Student: Which surface does the binder cover? The target is a DUF86 domain-containing protein from Chloroflexota: MKTTRDYLLDFLDYIAKVEQFTREGRERFLTDEKTQMATLRGFEVIGEIAKRLPESLLEQQPEIEWKKIKGFRDFLAHHYEEVLPVIVWESVEKLPELRAAVEALLASLPLDDE

The starting minibinder is: GEEEEEDEEEEIADFAERLIALLDALEDEFDEEELEELDGEDRDEAEAAKRAIRNFDPDEISVESAFVLMALISALRSIRDRRRQ

This is the structural model for those sequences.
Amino acid sequence: MKTTRDYLLDFLDYIAKVEQFTREGRERFLTDEKTQMATLRGFEVIGEIAKRLPESLLEQQPEIEWKKIKGFRDFLAHHYEEVLPVIVWESVEKLPELRAAVEALLASLPLDDE
Amino acid sequence: GEEEEEDEEEEIADFAERLIALLDALEDEFDEEELEELDGEDRDEAEAAKRAIRNFDPDEISVESAFVLMALISALRSIRDRRRQ
Repeated sequence: MKTTRDYLLDFLDYIAKVEQFTREGRERFLTDEKTQMATLRGFEVIGEIAKRLPESLLEQQPEIEWKKIKGFRDFLAHHYEEVLPVIVWESVEKLPELRAAVEALLASLPLDDE
Repeated sequence: GEEEEEDEEEEIADFAERLIALLDALEDEFDEEELEELDGEDRDEAEAAKRAIRNFDPDEISVESAFVLMALISALRSIRDRRRQ
């Protein structure tokens, strides 16, 4: 099964994917259904990873609204058709802060074997 | 510009109205006895949902409000799903 380190690496990978999907900017995102769908899938995975990480680890980065990230994923699982793209873009704008927090969590893990 | 911002505020308000409707429907799936049996974080979430429904004001909706509503919907759905197990 995946380790905590594996989950943090996947977290960073999916943050990078969403950043790549949305790099053409807000106006393109709001009008491009394909980009919107890829981005929503990315946030579903990001939120699922956050749910699998230990709470004691997430608490090391309290400035990140982890409940919001997990709640958004749970909402998408049942209500994806009702999500307003403008609201999704708000989460895209917070990705740099999320990436920095996940990098800090990754750096906080022991360097030895697992 | 300003016209785009006004349209977005209206879209966000419309979305929040739909979120309130979802939250109200979920809350209606619980009878009063079930709600009173909740404890801890689950009771806090149910009480927050009741307040959000009671105090909803379409003139004071924001992106942050929408995320709070989405989180409450998710919390009530989780509570319901656990009780159906």

Tutor: Its first and fourth helices cover a mostly helical patch, including the target's Phe72, Phe75, His78, His79, Leu84 and Ile87. All structures and outcomes here are computed predictions, not measurements. Each candidate edits the incumbent, the best binder so far.

Student: Binder Ile12 touches target Val86 and Ile87, and binder Phe67 touches target Lys68, Phe72 and Ile87. What about Ile12 to Met with Phe67 to Leu?

Tutor: Predicted affinity decreases sharply. Met12 trades target Val86 for Leu84, and Leu67 keeps only Ile87. Lost aromatic packing may be responsible, but either edit could contribute.

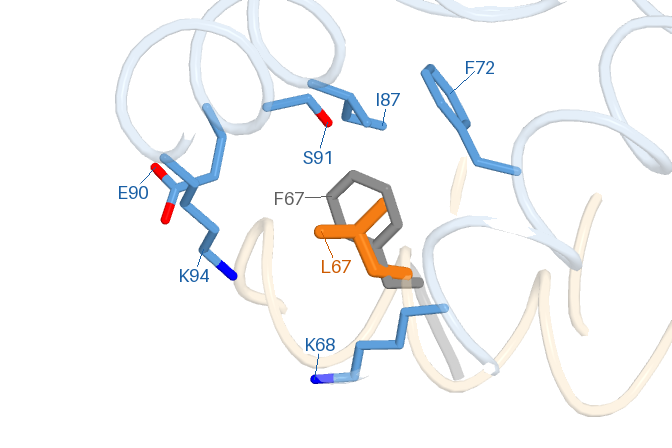
Phe67 to Leu near target Lys68, Phe72 and Ile87, with the old side chain gray, the new orange and target residues blue. Here and below, any dashes link polar atoms that lie close in one sampled model; the description keeps to bonds found in a majority of the models.

Student: And Phe15 to Tyr? That ring lies against target Glu82, Val83, Leu84 and Ile87.

Tutor: Predicted affinity is essentially unchanged. Tyrosine keeps all four contacts and hydrogen-bonds to the Glu82 backbone, perhaps gaining only what its hydroxyl loses by leaving water.

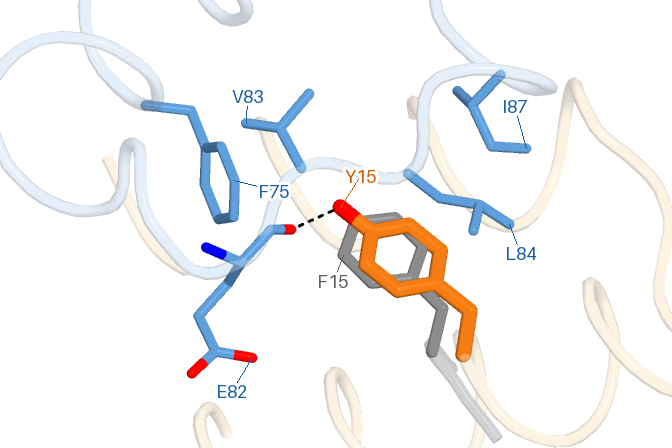
Phe15 to Tyr beside target Glu82, Val83, Leu84 and Ile87.

Student: Val63 rests on target Ile87 and Glu90. How does Val63 to Arg fare?

Tutor: Predicted affinity decreases. Arginine forms a salt bridge with Glu90 but also approaches the target's Arg26, whose like charge may outweigh that gain.

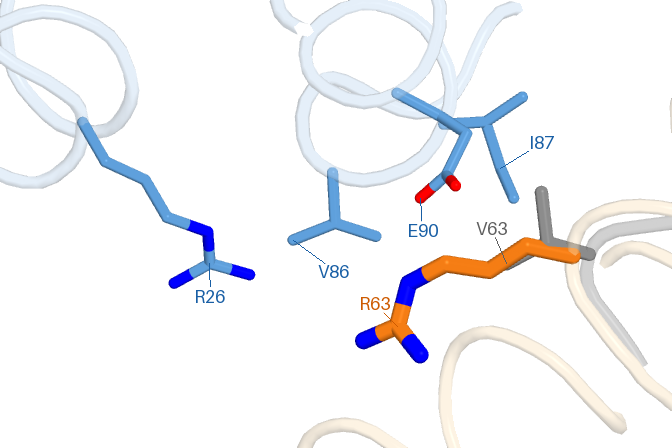
Val63 to Arg near target Arg26, Ile87 and Glu90.

Student: What about Glu41 to Asp, in helix three, where the glutamate grazes target Lys67?

Tutor: It leaves predicted affinity about level. The shorter acid makes no lasting contact, and there was probably little to lose.

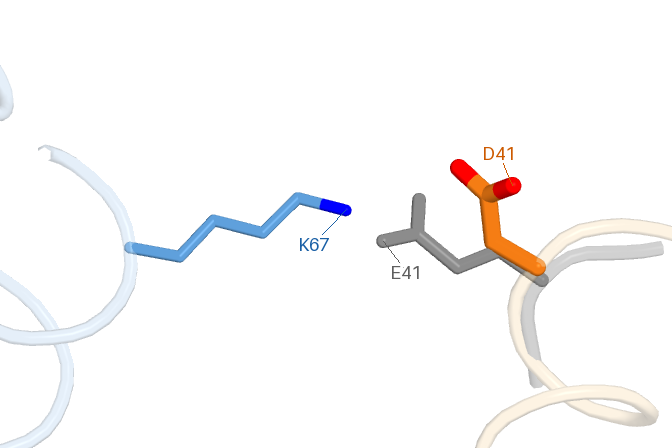
Glu41 to Asp with target Lys67.

Student: Leu19 sits against target Phe75. What does Leu19 to Ile do?

Tutor: There is a large decrease in predicted affinity, and the binder cannot be placed reliably. Isoleucine branches closer to the backbone, which may spoil the fit.

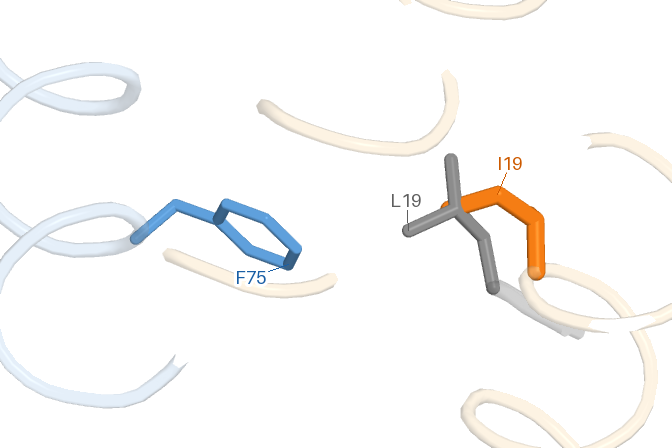
Leu19 to Ile, overlaid on the earlier pose, beside target Phe75.

Student: Arg77 touches target His78 and hydrogen-bonds to His79. And Arg77 to Gln?

Tutor: Predicted affinity holds steady. Glutamine preserves both interactions, so the positive charge seems dispensable.

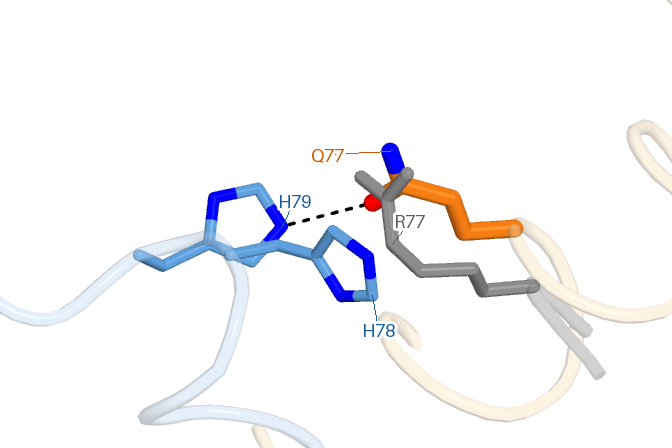
Arg77 to Gln beside target His78 and His79.

Student: Ser74 touches target Asp74 and hydrogen-bonds to the backbone of Gly71 and Phe75. What about Ser74 to Gly?

Tutor: Predicted affinity increases greatly, making this the incumbent. Glycine only brushes those residues, but binder Glu41, Val68 and Met70 gain contacts with target Lys67, Lys68 and Ile87, respectively. Removing the side chain probably lets the helix settle more snugly, which outweighs the hydrogen bonds.

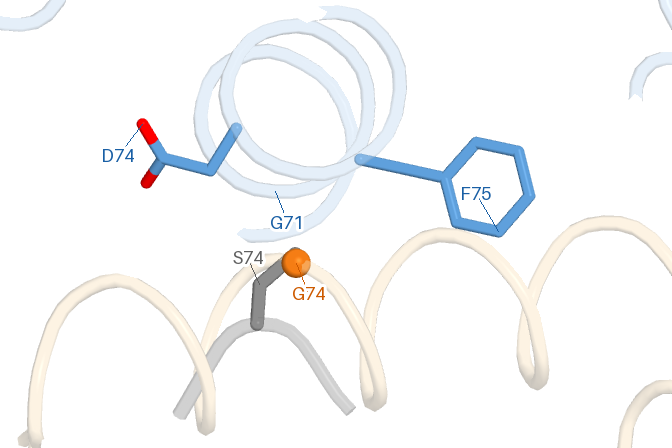
Ser74 to Gly facing target Gly71, Asp74 and Phe75.

Student: Suppose Phe15 to Val comes with Ala71 to Phe. Phe15 covers target residues 82 to 84 and Ile87, while Ala71 meets target Lys68 and Gly71.

Tutor: Predicted affinity decreases steeply, and no dependable arrangement emerges. Valine may leave a hollow, phenylalanine may crowd the target helix, or both.

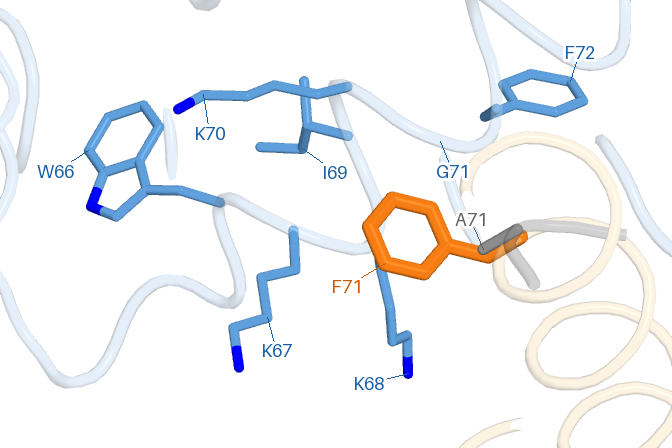
Ala71 to Phe, overlaid on the earlier pose, near target Lys68, Gly71 and Phe72.

Student: With Gly74 in place, what does Phe15 to Tyr do at that same patch?

Tutor: Again, predicted affinity hardly moves. The packing persists and the bond to target Glu82's backbone reappears, suggesting either ring serves.

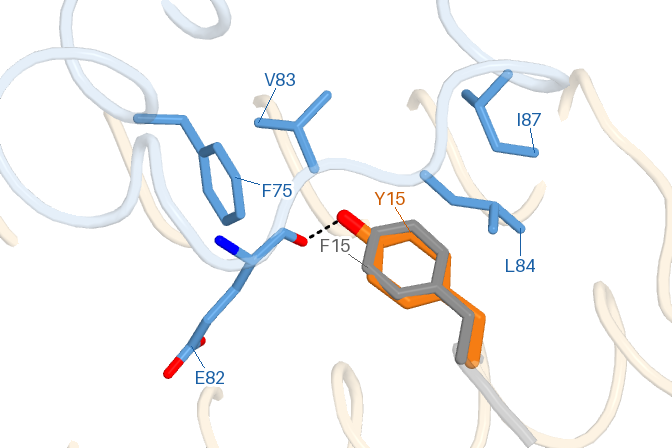
Phe15 to Tyr near target Glu82, Val83, Leu84 and Ile87.

Student: Leu72 has no regular contact with the target. How about Leu72 to Tyr?

Tutor: Predicted affinity decreases. Tyrosine makes none either, so the contacts offer no explanation. The binder's own packing might be disturbed.

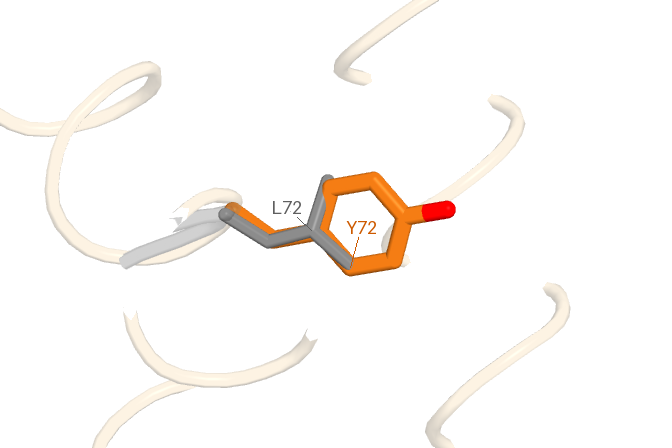
Leu72 to Tyr, with no target residue close enough to draw.

Student: And Leu19 to Phe, where the leucine meets target Phe75?

Tutor: The decrease in predicted affinity is large, with the binder's position left uncertain. Since both a differently branched and a larger side chain fare poorly, this spot seems to need leucine's shape.

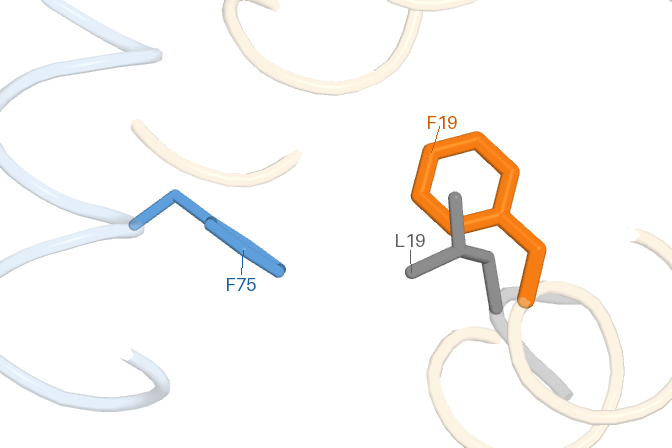
Leu19 to Phe, overlaid on the earlier pose, beside target Phe75.

Student: Glu11 leans on target Leu84. What follows from Glu11 to Ala?

Tutor: Little change in predicted affinity. Alanine scarcely reaches Leu84, so that contact probably contributes little.

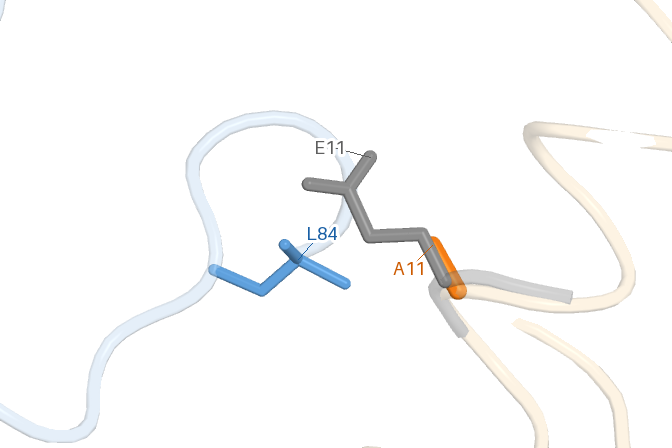
Glu11 to Ala beside target Leu84.

Student: What about Ala66 to Ile with Arg77 to Gln? Ala66 skims target Ile87, while Arg77 touches both histidines and hydrogen-bonds to His79.

Tutor: Predicted affinity stays much the same. Ile66 packs against Ile87, and binder Glu45 pairs with target Lys67. However, Gln77 keeps only His78, and binder Ile12, Phe15 and Glu41 each lose a contact. Gains and losses may cancel.

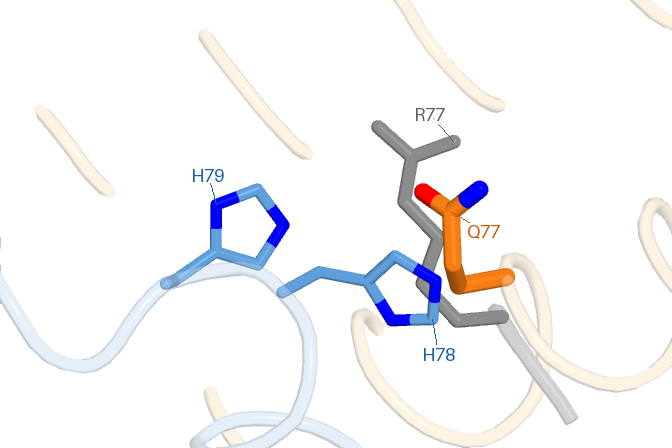
Arg77 to Gln with target His78 and His79.

Student: Now take Val63 to Ile with Gly74 to Val. Val63 contacts target Ile87 and Glu90, and Gly74 lightly touches target Gly71, Asp74 and Phe75.

Tutor: Predicted affinity decreases markedly. Ile63 keeps the same partners, Val74 presses on Asp74 and Phe75, and binder Ile12 loses Ile87. Given glycine's advantage over serine, I suspect Val74 props the helices apart, though that edit isn't isolated.

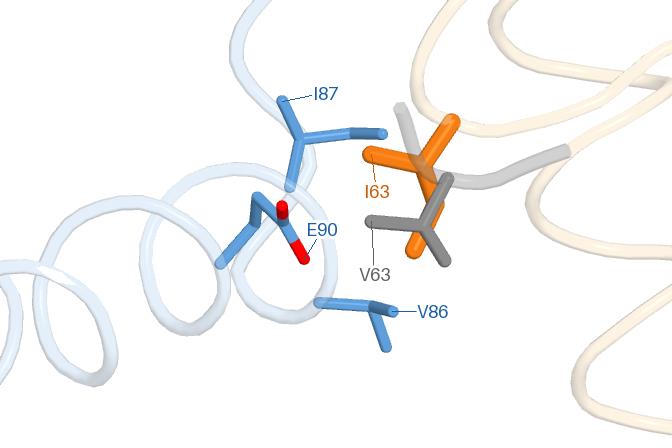
Val63 to Ile near target Val86, Ile87 and Glu90.

Student: Ile12 lies on target Val86 and Ile87, and Leu22 on target His79. What about Ile12 to Val with Leu22 to Thr?

Tutor: Together they bring a large decrease in predicted affinity. Val12 only grazes target Leu84 and Val86, and Thr22 loses His79. Both shorter side chains seem to fall short, and their effects cannot be separated.

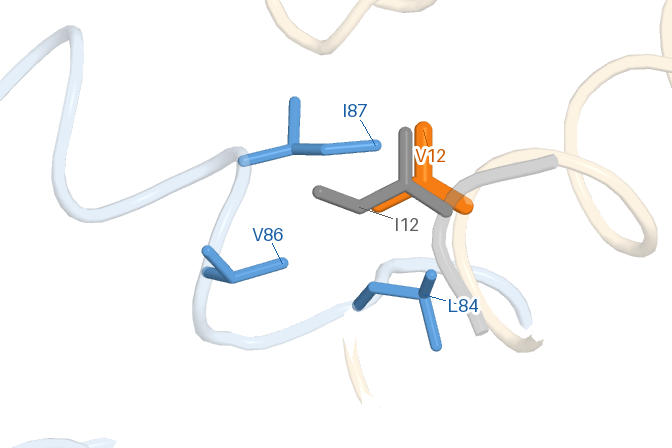
Ile12 to Val near target Leu84, Val86 and Ile87.

Student: And Arg77 to Thr with Ser78 to Thr? Arg77 engages target His78 and His79, and Ser78 touches target Asp74.

Tutor: This candidate's predicted affinity decreases. Thr77 retains the histidine contacts, while Thr78 exchanges Asp74 for a hydrogen bond to His78. Binder Phe15 and Glu41 lose contacts with target Glu82 and Lys67, hinting at a shifted fit, but the cause is unclear.

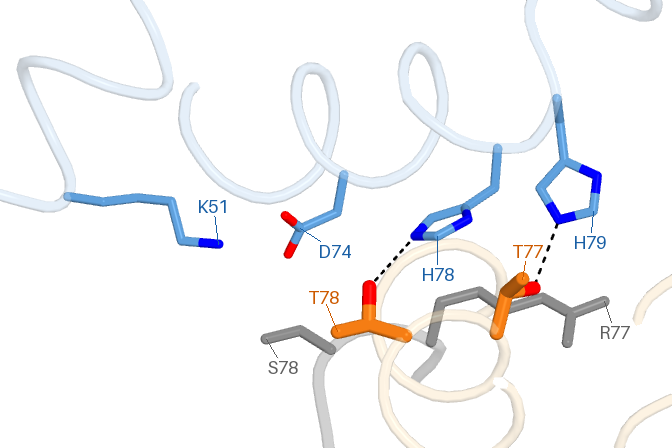
Arg77 to Thr and Ser78 to Thr near target Asp74, His78 and His79.

Student: Glu64 forms a salt bridge with target Lys68 but lies near the acidic Glu65 and Glu90. Ala71 touches target Lys68 and Gly71. What about Glu64 to Tyr with Ala71 to Thr?

Tutor: Predicted affinity increases, and both edits join Gly74 in the incumbent. Tyr64 packs against Glu65 and hydrogen-bonds to it, while Thr71 adds target Phe72. Binder Arg18 also pairs with target Glu82, and Met70 reaches Val83. Less charge repulsion and fuller packing are both plausible reasons, so neither edit takes sole credit.

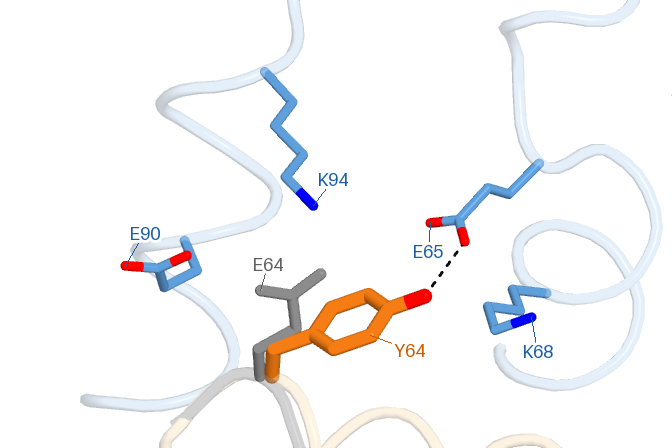
Glu64 to Tyr among target Glu65, Lys68, Glu90 and Lys94.

Student: Glu17 makes no sustained target contact. What does Glu17 to Ile do?

Tutor: Predicted affinity is about the same. Isoleucine also stays clear of the target, and the neighbouring Arg18 loses its salt bridge to target Glu82 at no evident cost.

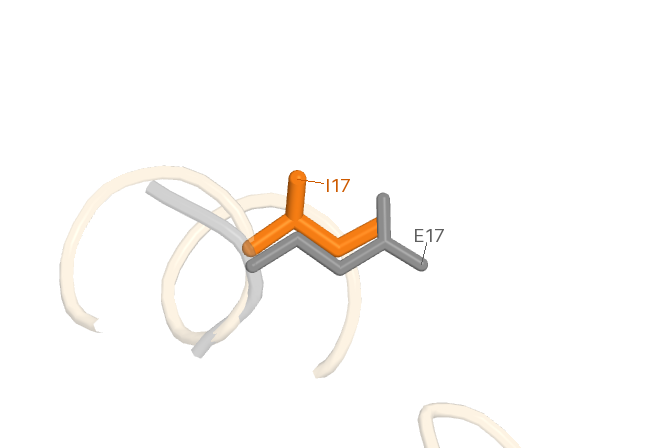
Glu17 to Ile, with no target residue near enough to draw.

Student: Met70 touches target Phe72, Phe75, Val83 and Ile87. How does Met70 to Leu fare?

Tutor: Predicted affinity decreases substantially, and the complex has no trustworthy pose. Methionine's flexible, unbranched chain probably fits among those four residues in a way leucine cannot.

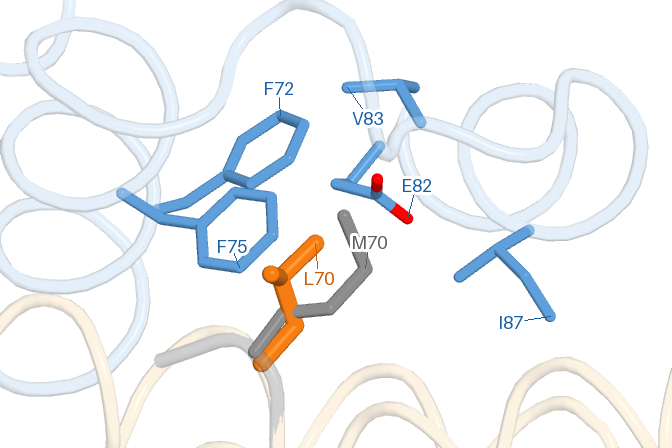
Met70 to Leu, overlaid on the earlier pose, among target Phe72, Phe75, Val83 and Ile87.

Student: Which design is best overall?

Tutor: The one carrying Glu64 to Tyr, Ala71 to Thr and Ser74 to Gly. Its interface is confidently modelled, and its predicted affinity increases greatly over the start: GEEEEEDEEEEIADFAERLIALLDALEDEFDEEELEELDGEDRDEAEAAKRAIRNFDPDEISVYSAFVLMTLIGALRSIRDRRRQ

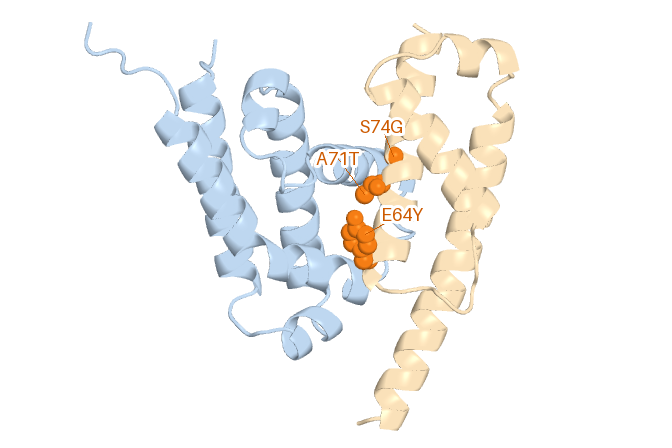
The final complex, with the target pale blue, the binder pale orange and side chains that differ from the start as orange spheres.

Student: So what does this target want from a binder?

Tutor: The predictions favor close hydrophobic packing over its Phe72, Phe75, Val83 and Ile87. On the binder, that means flexible methionine at 70, leucine at 19 and an aromatic ring at 15. Ile12, Leu22 and Phe67 look worth keeping too, though they were only changed in paired edits.

Glycine is favored at 74, facing the target's Gly71, Asp74 and Phe75. Tyr64 and Thr71 are favored together, offering a neutral hydrogen-bonding ring and modest extra bulk. Binder positions 11, 17 and 41 tolerate the replacements tried, and 77 accepts glutamine.

The predictions argue against bulk at 74, reshaping Leu19 or Met70, tyrosine at 72, and arginine at 63 near the target's Arg26. An added hydrogen bond or salt bridge does not by itself raise predicted affinity here, and fit appears to matter more.